Student: What surface does this 69-residue minibinder cover on its target, the DNA mimic protein DMP19 C-terminal domain-containing protein?

The target sequence is: MSKIDIRDIWFDFAAAFVRKKDASGWDTLTSQEQEIAALWMLEADVYGGGFLQFFCNGGEEAYIYAVRALQAIGAVHALEVIKSGYACIEHLSEDDRLTQLWDIPKMLTEEETDMLDKLDKRFWEDQDRLAEIAHRYYVHQLGISSPS

The starting binder is: MRRYGVEFRGRVFQFKIIEGEINKVYLQIPKPGHPPDYEVLVAEVDPDDSDEEINETLREALELIEPLL

Predicted complex (target, then binder):
């Protein structure tokens, strides 16, 4: 018998807020909605193409909301990892040659790229059990009825 | 090994390119919360292919695997 997987439940729950962000922009979301959408993006992108993909898609704004979310839910290992990842690319914010987010990989040293690859693997270890703690936190905080 | 980003339907996807006589391009199929334990070979590109040719090839590959993304 297949079990219902909390990781799938959380990801499906969070997807609605990314759709809201896509339709209406970050500014239309509440603080907690911003956090949920950023966590969805973080998970989708890091499990697909790593932190490079996340930074290319979300930039600094998604990073800020993801940090806020990870702090709120107590995901201390993921928080350490994402901060280390952003530190690898933070210097590009002052680089006039960076005109499009998808060019970030072309502007990194081999050492920075290798560090991001290692951080991807650390994120994938999922020491905090991110989906479980995020789902419990945000379902409760939003006052959503969970009759099950 | 180098990373190559392609924009597809409003999102950027980062591929890994393993260089050789023919460049082999890999993508992880995302399954959040589940450790990625495989990379899928999605294309082979000529080392001399232009940026535009590589981009087009990888966008076509993304169309084929879109249901998994």
């Amino acid at each position: 018998m297949s079990k219902i997987d909390i990781r799938d439940i959380w990801f499906d729950f969070a997807a609605a807020f990314v759709r809201k962000k896509d339709a209406s922009g970050w500014d239309t979301l509440t603080s907690q909605e911003q956090e949920i959408a950023a966590l969805w993006m973080l998970e989708a992108d890091v499990y697909g193409g790593g932190f490079l993909q996340f930074f290319c898609n979300g930039g600094e704004e998604a990073y800020i909301y993801a940090v806020r979310a990870l702090q709120a839910i107590g995901a201390v290992h993921a928080l350490e990892v994402i901060k280390s990842g952003y530190a690898c690319i933070e210097h590009l914010s002052e680089d006039d040659r960076l005109t499009q987010l998808w060019d970030i990989p072309k502007m990194l040293t081999e050492e920075e790229t290798d560090m991001l690859d290692k951080l991807d693997k650390r994120f994938w270890e999922d020491q905090d059990r991110l989906a479980e703690i995020a789902h419990r936190y945000y379902v409760h905080q939003l006052g959503i009825s969970s009759p099950s | 090994m180098r990373r190559y980003g392609v924009e597809f339907r409003g999102r950027v996807f980062q591929f890994k390119i393993i260089e050789g006589e023919i460049n082999k391009v890999y993508l992880q199929i995302p399954k959040p919360g589940h450790p990625p334990d495989y990379e899928v070979l999605v294309a082979e590109v000529d080392p001399d292919d232009s940026d535009e040719e590589i981009n087009e090839t990888l966008r076509e590959a993304l169309e084929l695997i879109e249901p998994l993304l």

Tutor: A mostly helical one. The binder's strands lie across target L52, Q53, C56, N57 and W102, with acidic D45, D117 and D120 nearby. A binder loop reaches target R7, F11, Y47 and W124. All structures and binding effects here are computed, not measured.

Student: Binder R3 forms salt bridges with target D117 and D120 and contacts G49 and L52, while binder E7 grazes target W102. Does R3E+E7D help, hurt or do neither?

Tutor: It hurts predicted binding, so the start remains the incumbent. The mutant cannot be placed reliably. Putting an acid beside the target's aspartates probably causes repulsion, though E7D may contribute.

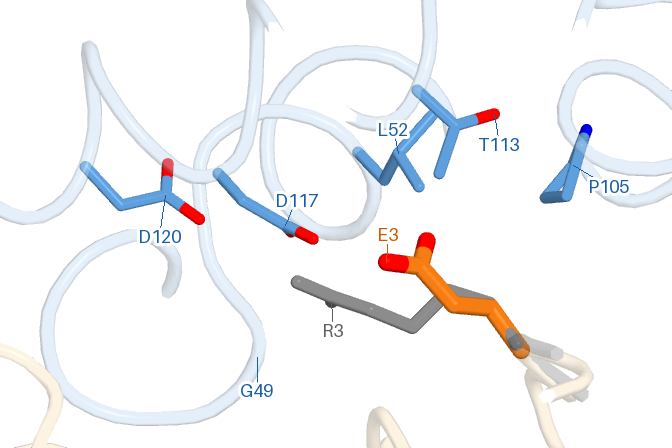
R3E laid onto the earlier pose near target D117 and D120, with the old side chain gray, the new one orange and target residues blue. These views use one predicted model apiece and draw its polar contacts as dashes; the description keeps to bonds found in a majority of the models.

Student: Binder Y4 has no steady contact, and Q28 hydrogen-bonds to the backbone of target Y47 and rests on W124. Is binding impaired by Y4W+Q28D?

Tutor: Not at all; it's predicted to be enhanced, and both mutations carry forward. W4 has no steady partner either, and D28 only skims the target. Elsewhere, binder K31 and H34 engage target D8 and binder R3 reaches target P105, while the loop loses its E43 contact and backbone bond to R7 on the target. The loop may settle better, but neither mutation can be credited alone.

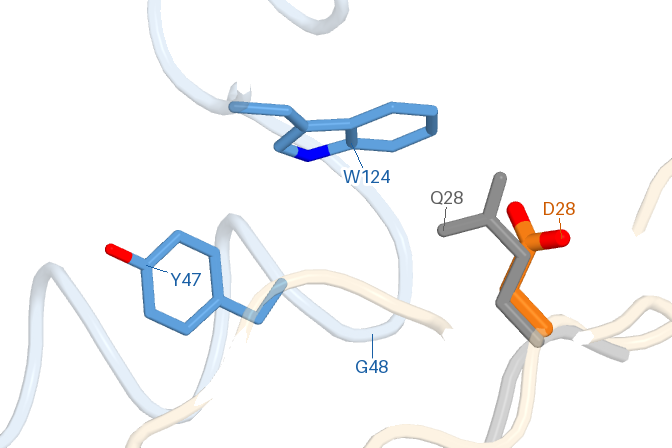
Q28D beside target Y47, G48 and W124.

Student: Binder Q14 sits against target G49, L52, Q53 and P105, with a backbone bond to Q53. Binder G33 brushes the patch around target R7. Assess whether Q14Y+G33N damages binding.

Tutor: It does; modelled binding suffers, and no dependable pose emerges. Both side chains grow, so crowding is plausible at either site.

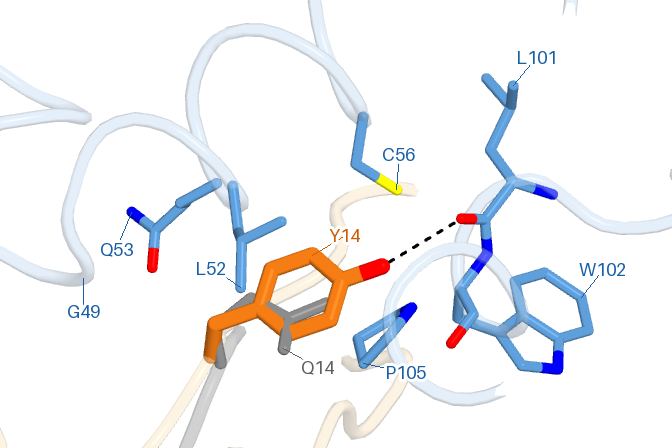
Q14Y among target L52, Q53 and P105.

Student: Binder K16 has no lasting contact, and D51, in the helix, pairs with target K106. Should K16A+D51N go into affinity maturation?

Tutor: No; it seems to undermine predicted binding severely. The placement is uncertain, but neutral asparagine cannot keep that salt bridge, which may explain part of the loss.

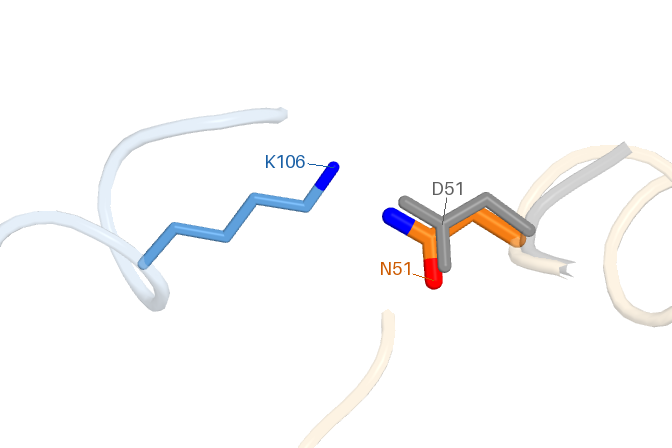
D51N laid onto the earlier pose beside target K106.

Student: In the binder's loop, G33 lies lightly against target R7 and F11, and binder P35 rests on target Y47 and W124. How would you rate G33D+P35Y?

Tutor: It hurts badly in the prediction, leaving no trustworthy pose. Glycine permits unusual backbone angles and proline restricts them, so replacing both may distort the loop.

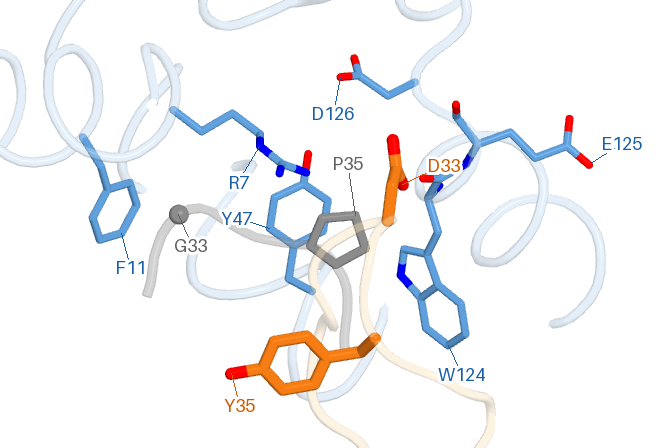
G33D+P35Y laid onto the earlier pose near target R7, F11, Y47 and W124.

Student: Binder R11 and D51 form salt bridges with target D45 and K106, respectively. Is binding impaired by R11A+D51N?

Tutor: Yes, predicted binding is impaired. The new contacts are unclear, but each mutation removes a charge that complements the target, a likely cost.

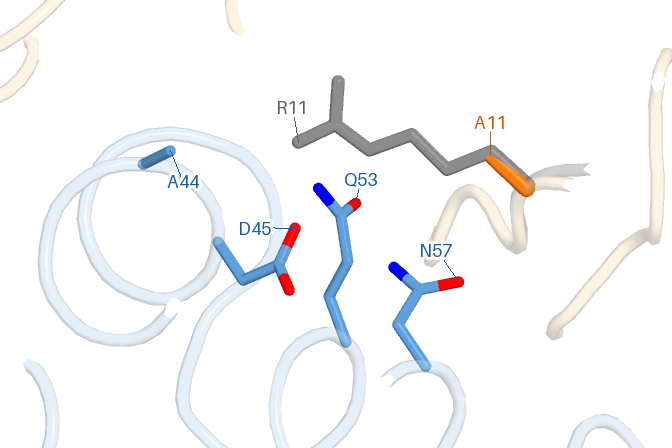
R11A near target A44, D45 and N57.

Student: Binder V12 nestles against target C56 and W102, its backbone bonded to N57. Binder P35 meets target Y47 and W124. Does V12I+P35G damage binding?

Tutor: It does; computed binding suffers greatly, with no convincing pose. Isoleucine may overfill a snug site, or glycine may slacken the loop.

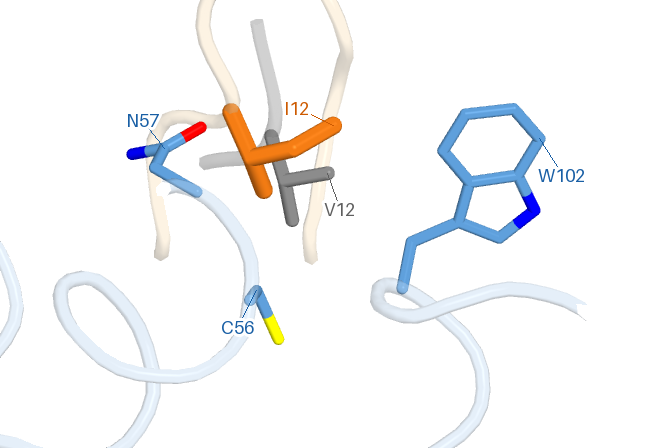
V12I beside target C56, N57 and W102.

Student: Binder R3 pairs with target D117 and D120, and binder Q14 contacts target G49 and Q53. Both also touch target L52 and P105. Should R3K+Q14V go into affinity maturation?

Tutor: Yes; it seems to boost predicted binding greatly, and this mutant becomes the incumbent. K3 keeps target L52 and the D117 salt bridge. V14 keeps target L52, Q53 and P105, backbone bond included. The loop regains its backbone bond to target R7 but releases D8. Valine favors strands and may suit this largely nonpolar patch better than glutamine, though its effect cannot be separated from lysine's.

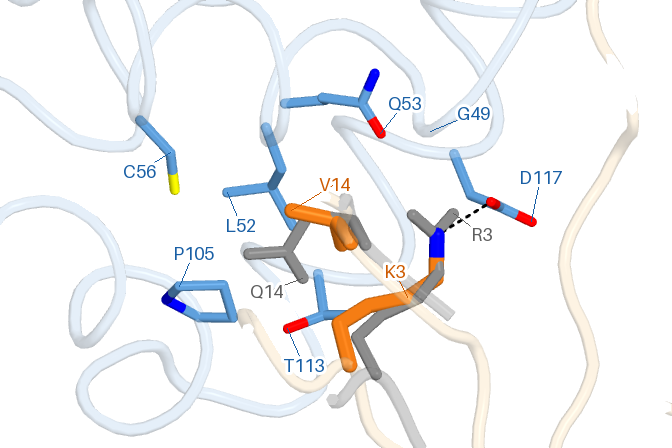
R3K+Q14V with target L52, Q53, P105 and D117.

Student: Binder F13 hardly reaches target Q53, and binder P30 lies on target G48. Is F13L+P30S helpful, harmful or neutral?

Tutor: About neutral by computation, so the incumbent stays. L13 remains peripheral, S30 hydrogen-bonds to the backbone of target Y47, and binder K31 pairs with target D8 again. New polar contacts may just offset the lost proline packing.

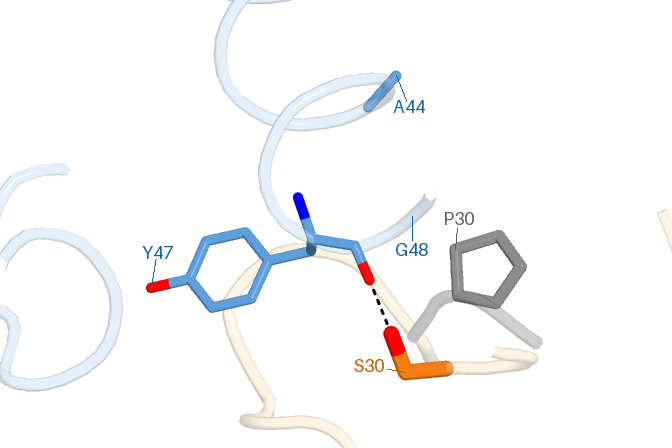
P30S near target A44, Y47 and G48.

Student: Binder M1 leans on target T113, and binder P35 on target W124. Is binding impaired by M1Y+P35L?

Tutor: Yes, it's expected to be impaired. Both new residues keep the same partners, so the contacts don't explain the decline.

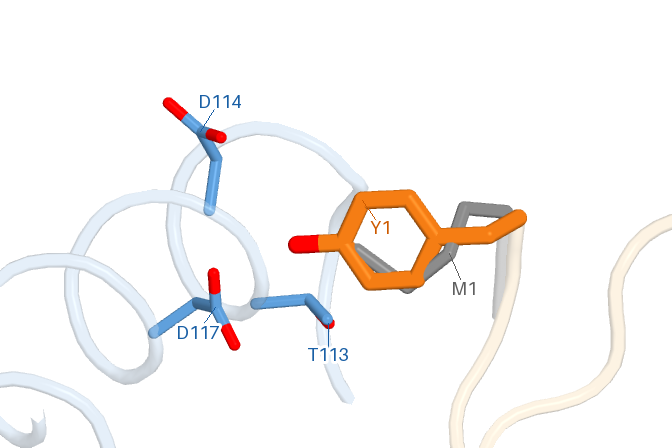
M1Y beside target T113, D114 and D117.

Student: Binder K3 touches target L52 and pairs with D117, while binder D28 now sits against target G48. Assess whether K3L+D28R damages binding.

Tutor: It does; predicted binding suffers heavily. L3 contacts target L52 and T113, while R28 bonds to the backbone of target G48 and reaches W124. The D117 salt bridge disappears, and the added contacts may not make up for it.

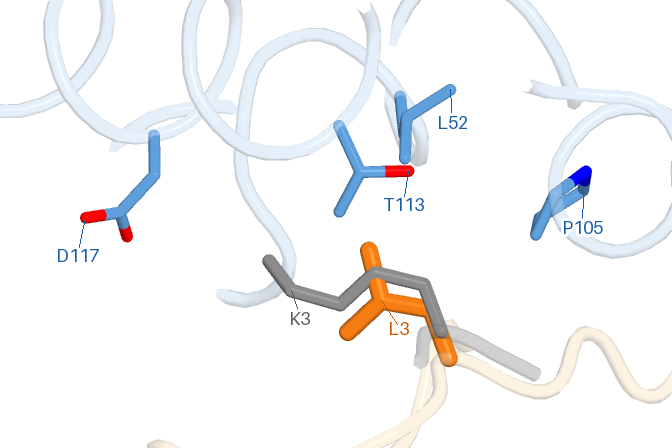
K3L among target L52, T113 and D117.

Student: Binder F13 just brushes target Q53, and binder Y38 has no consistent contact. Does F13Y+Y38I belong in affinity maturation?

Tutor: Yes; it seems to boost modelled binding, and both mutations join the incumbent. Neither new side chain engages the target more than before. Binder R11 gains a hydrogen bond to the backbone of target A44, and binder D28 eases off target G48. The benefit may be indirect, as the local contacts don't account for it.

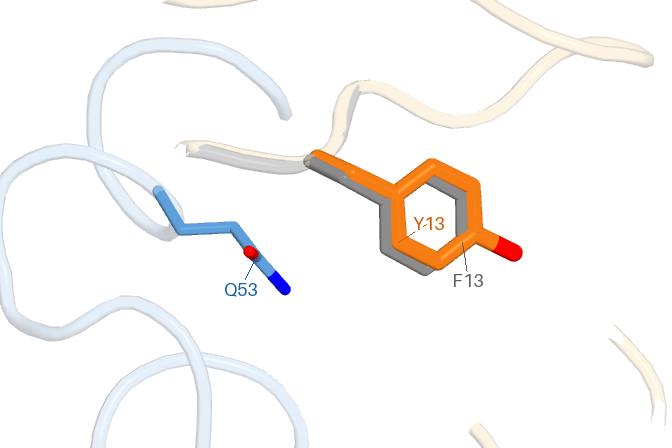
F13Y beside target Q53.

Student: Binder V14 fits against target L52, Q53 and P105, and binder H34 rests on and hydrogen-bonds to target R7. How does V14K+H34L rate?

Tutor: It hurts predicted binding sharply, and no reliable pose results. Lysine probably brings unwelcome length and charge to the patch, while leucine's side chain cannot hydrogen-bond.

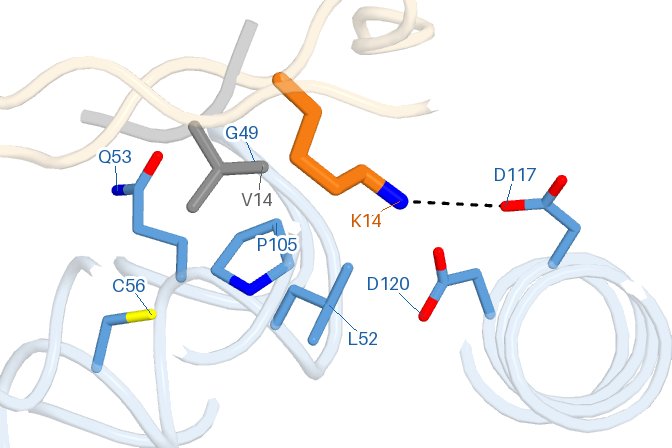
V14K among target L52, Q53 and P105.

Student: Binder K3 pairs with target D117, and binder V12 tucks against target C56, N57 and W102. Is binding impaired by K3H+V12W?

Tutor: Yes, severely, according to the prediction. H3 offers target D117 a hydrogen bond in place of the salt bridge. W12 retains the backbone bond and target W102, but stops packing against C56 and N57. Weaker charge pairing and excess bulk could both matter.

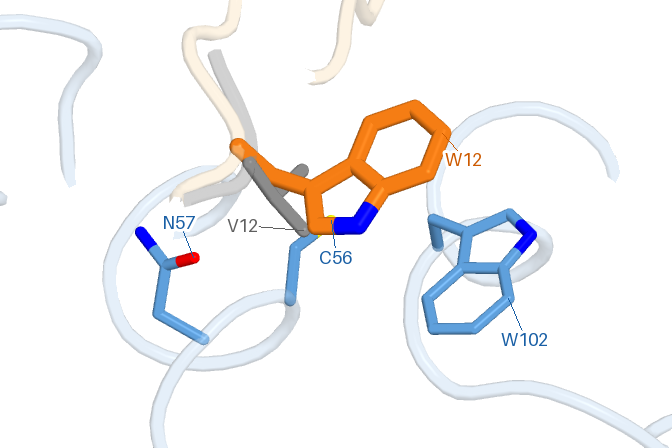
V12W beside target C56, N57 and W102.

Student: In the incumbent, W4 lies against target K106, and binder P36 against target W124. Does W4D+P36W damage binding?

Tutor: It does; computed binding drops steeply. D4 forms a salt bridge with target K106, but W36 finds no steady partner, and the loop loses contacts with target R7, F11 and E43. Loop disruption may outweigh the new pairing.

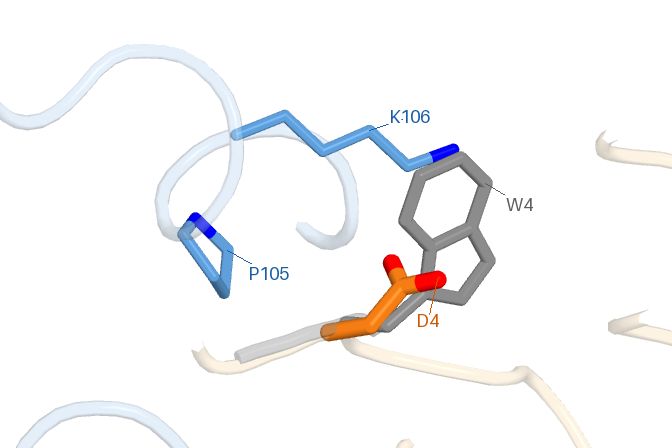
W4D near target P105 and K106.

Student: Binder G5, in a strand, skims target W102 and P105, and binder P36 covers target W124. Should G5P+P36R go into affinity maturation?

Tutor: No; it seems to undermine predicted binding badly. P5 presses on target W102 and P105, but R36 has no stable contact and the binder shifts. Proline may distort the strand, and the loop may again miss P36.

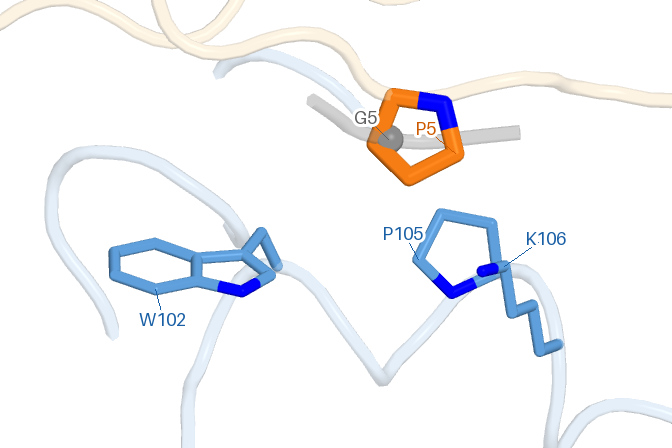
G5P beside target W102, P105 and K106.

Student: Binder W4 contacts target K106, and binder K31 grazes target Y47. Rate W4V+K31Y: helps, hurts or neutral?

Tutor: Roughly neutral in the model, so the incumbent stands. V4 only brushes target P105, and Y31 makes glancing contacts. Tryptophan's packing here appears dispensable, unless Y31 compensates.

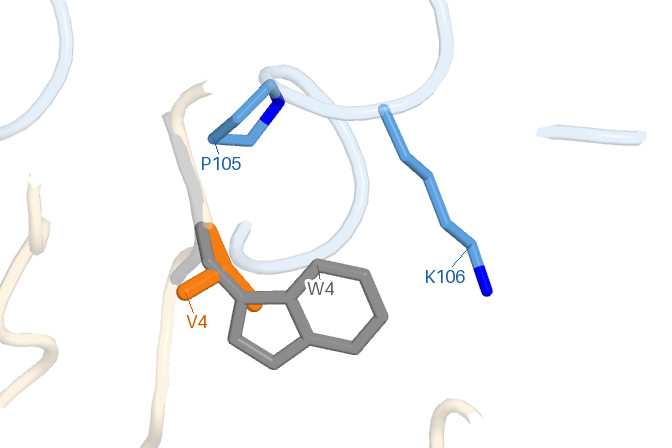
W4V near target P105 and K106.

Student: Binder K3 meets target L52 and D117, and binder V12 meets target C56, N57 and W102. Is binding impaired by K3M+V12L?

Tutor: Yes, the predicted loss is large. M3 spreads over target L52, T113, L116 and D117 without a salt bridge, although binder K16 now supplies one to D117. L12 keeps its backbone bond to target N57 but no longer packs there. This suggests that the placement of the charge, valine's compact shape, or both matter.

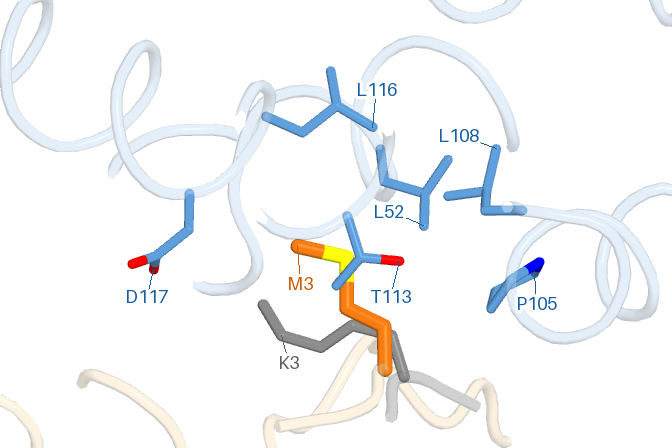
K3M among target L52, T113, L116 and D117.

Student: Binder E7 rests on target W102, and binder K31 lightly touches target Y47. Assess whether E7Q+K31G damages binding.

Tutor: It does; modelled binding suffers greatly. Q7 keeps target W102, G31 has no steady contact, and binder P32 lifts off target F11 and E43. Glycine may loosen the loop, though the lost charges could also count.

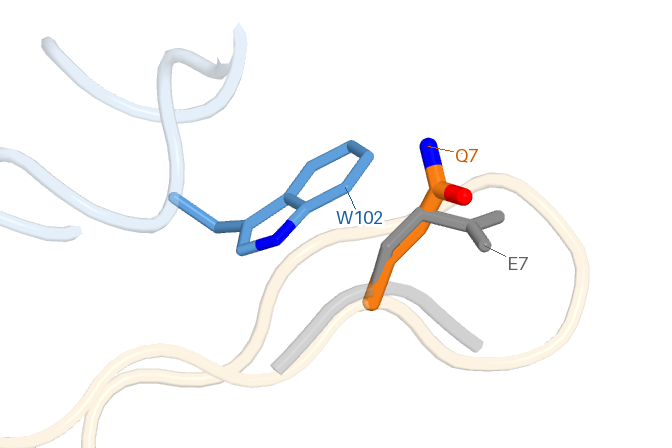
E7Q beside target W102.

Student: Which design is best overall?

Tutor: The one carrying R3K+Y4W+F13Y+Q14V+Q28D+Y38I. It is predicted to bind far better than the start, with a confidently modelled interface.

Its sequence is: MRKWGVEFRGRVYVFKIIEGEINKVYLDIPKPGHPPDIEVLVAEVDPDDSDEEINETLREALELIEPLL

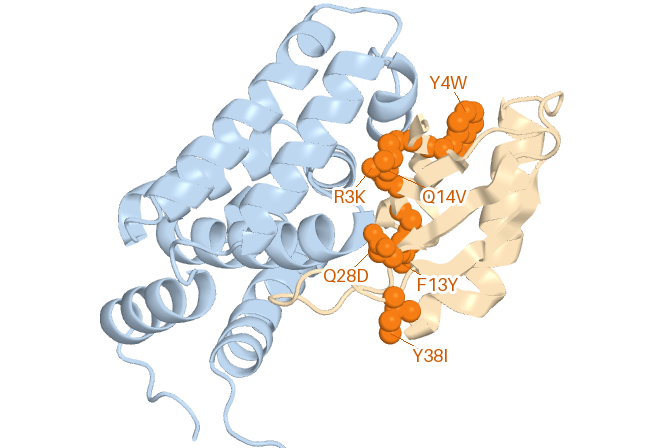
The whole final complex, with the target pale blue, the binder pale orange and side chains that differ from the start as orange spheres.

Student: So what does this target want from a binder?

Tutor: The mutations come in pairs, so preferences at single positions are inferences. The predictions favor compact nonpolar side chains on the binder's second strand: V12 against target C56 and W102, and V14 against target L52 and P105, with backbone bonds to target N57 and Q53. Around these they favor complementary charges, with binder K3, R11 and D51 facing target D117, D45 and K106, respectively.

They also favor preserving the binder's loop, with P32 on target F11 and E43, binder G33 and H34 at target R7, and binder P35 and P36 on target W124. Binder positions 4, 13 and 30 tolerate some change.

The predictions argue against anything larger than valine at 12, tyrosine or lysine at 14, removing those charges, proline at 5, or replacing G33, P35 or P36. Extra contacts alone do not guarantee better predicted binding.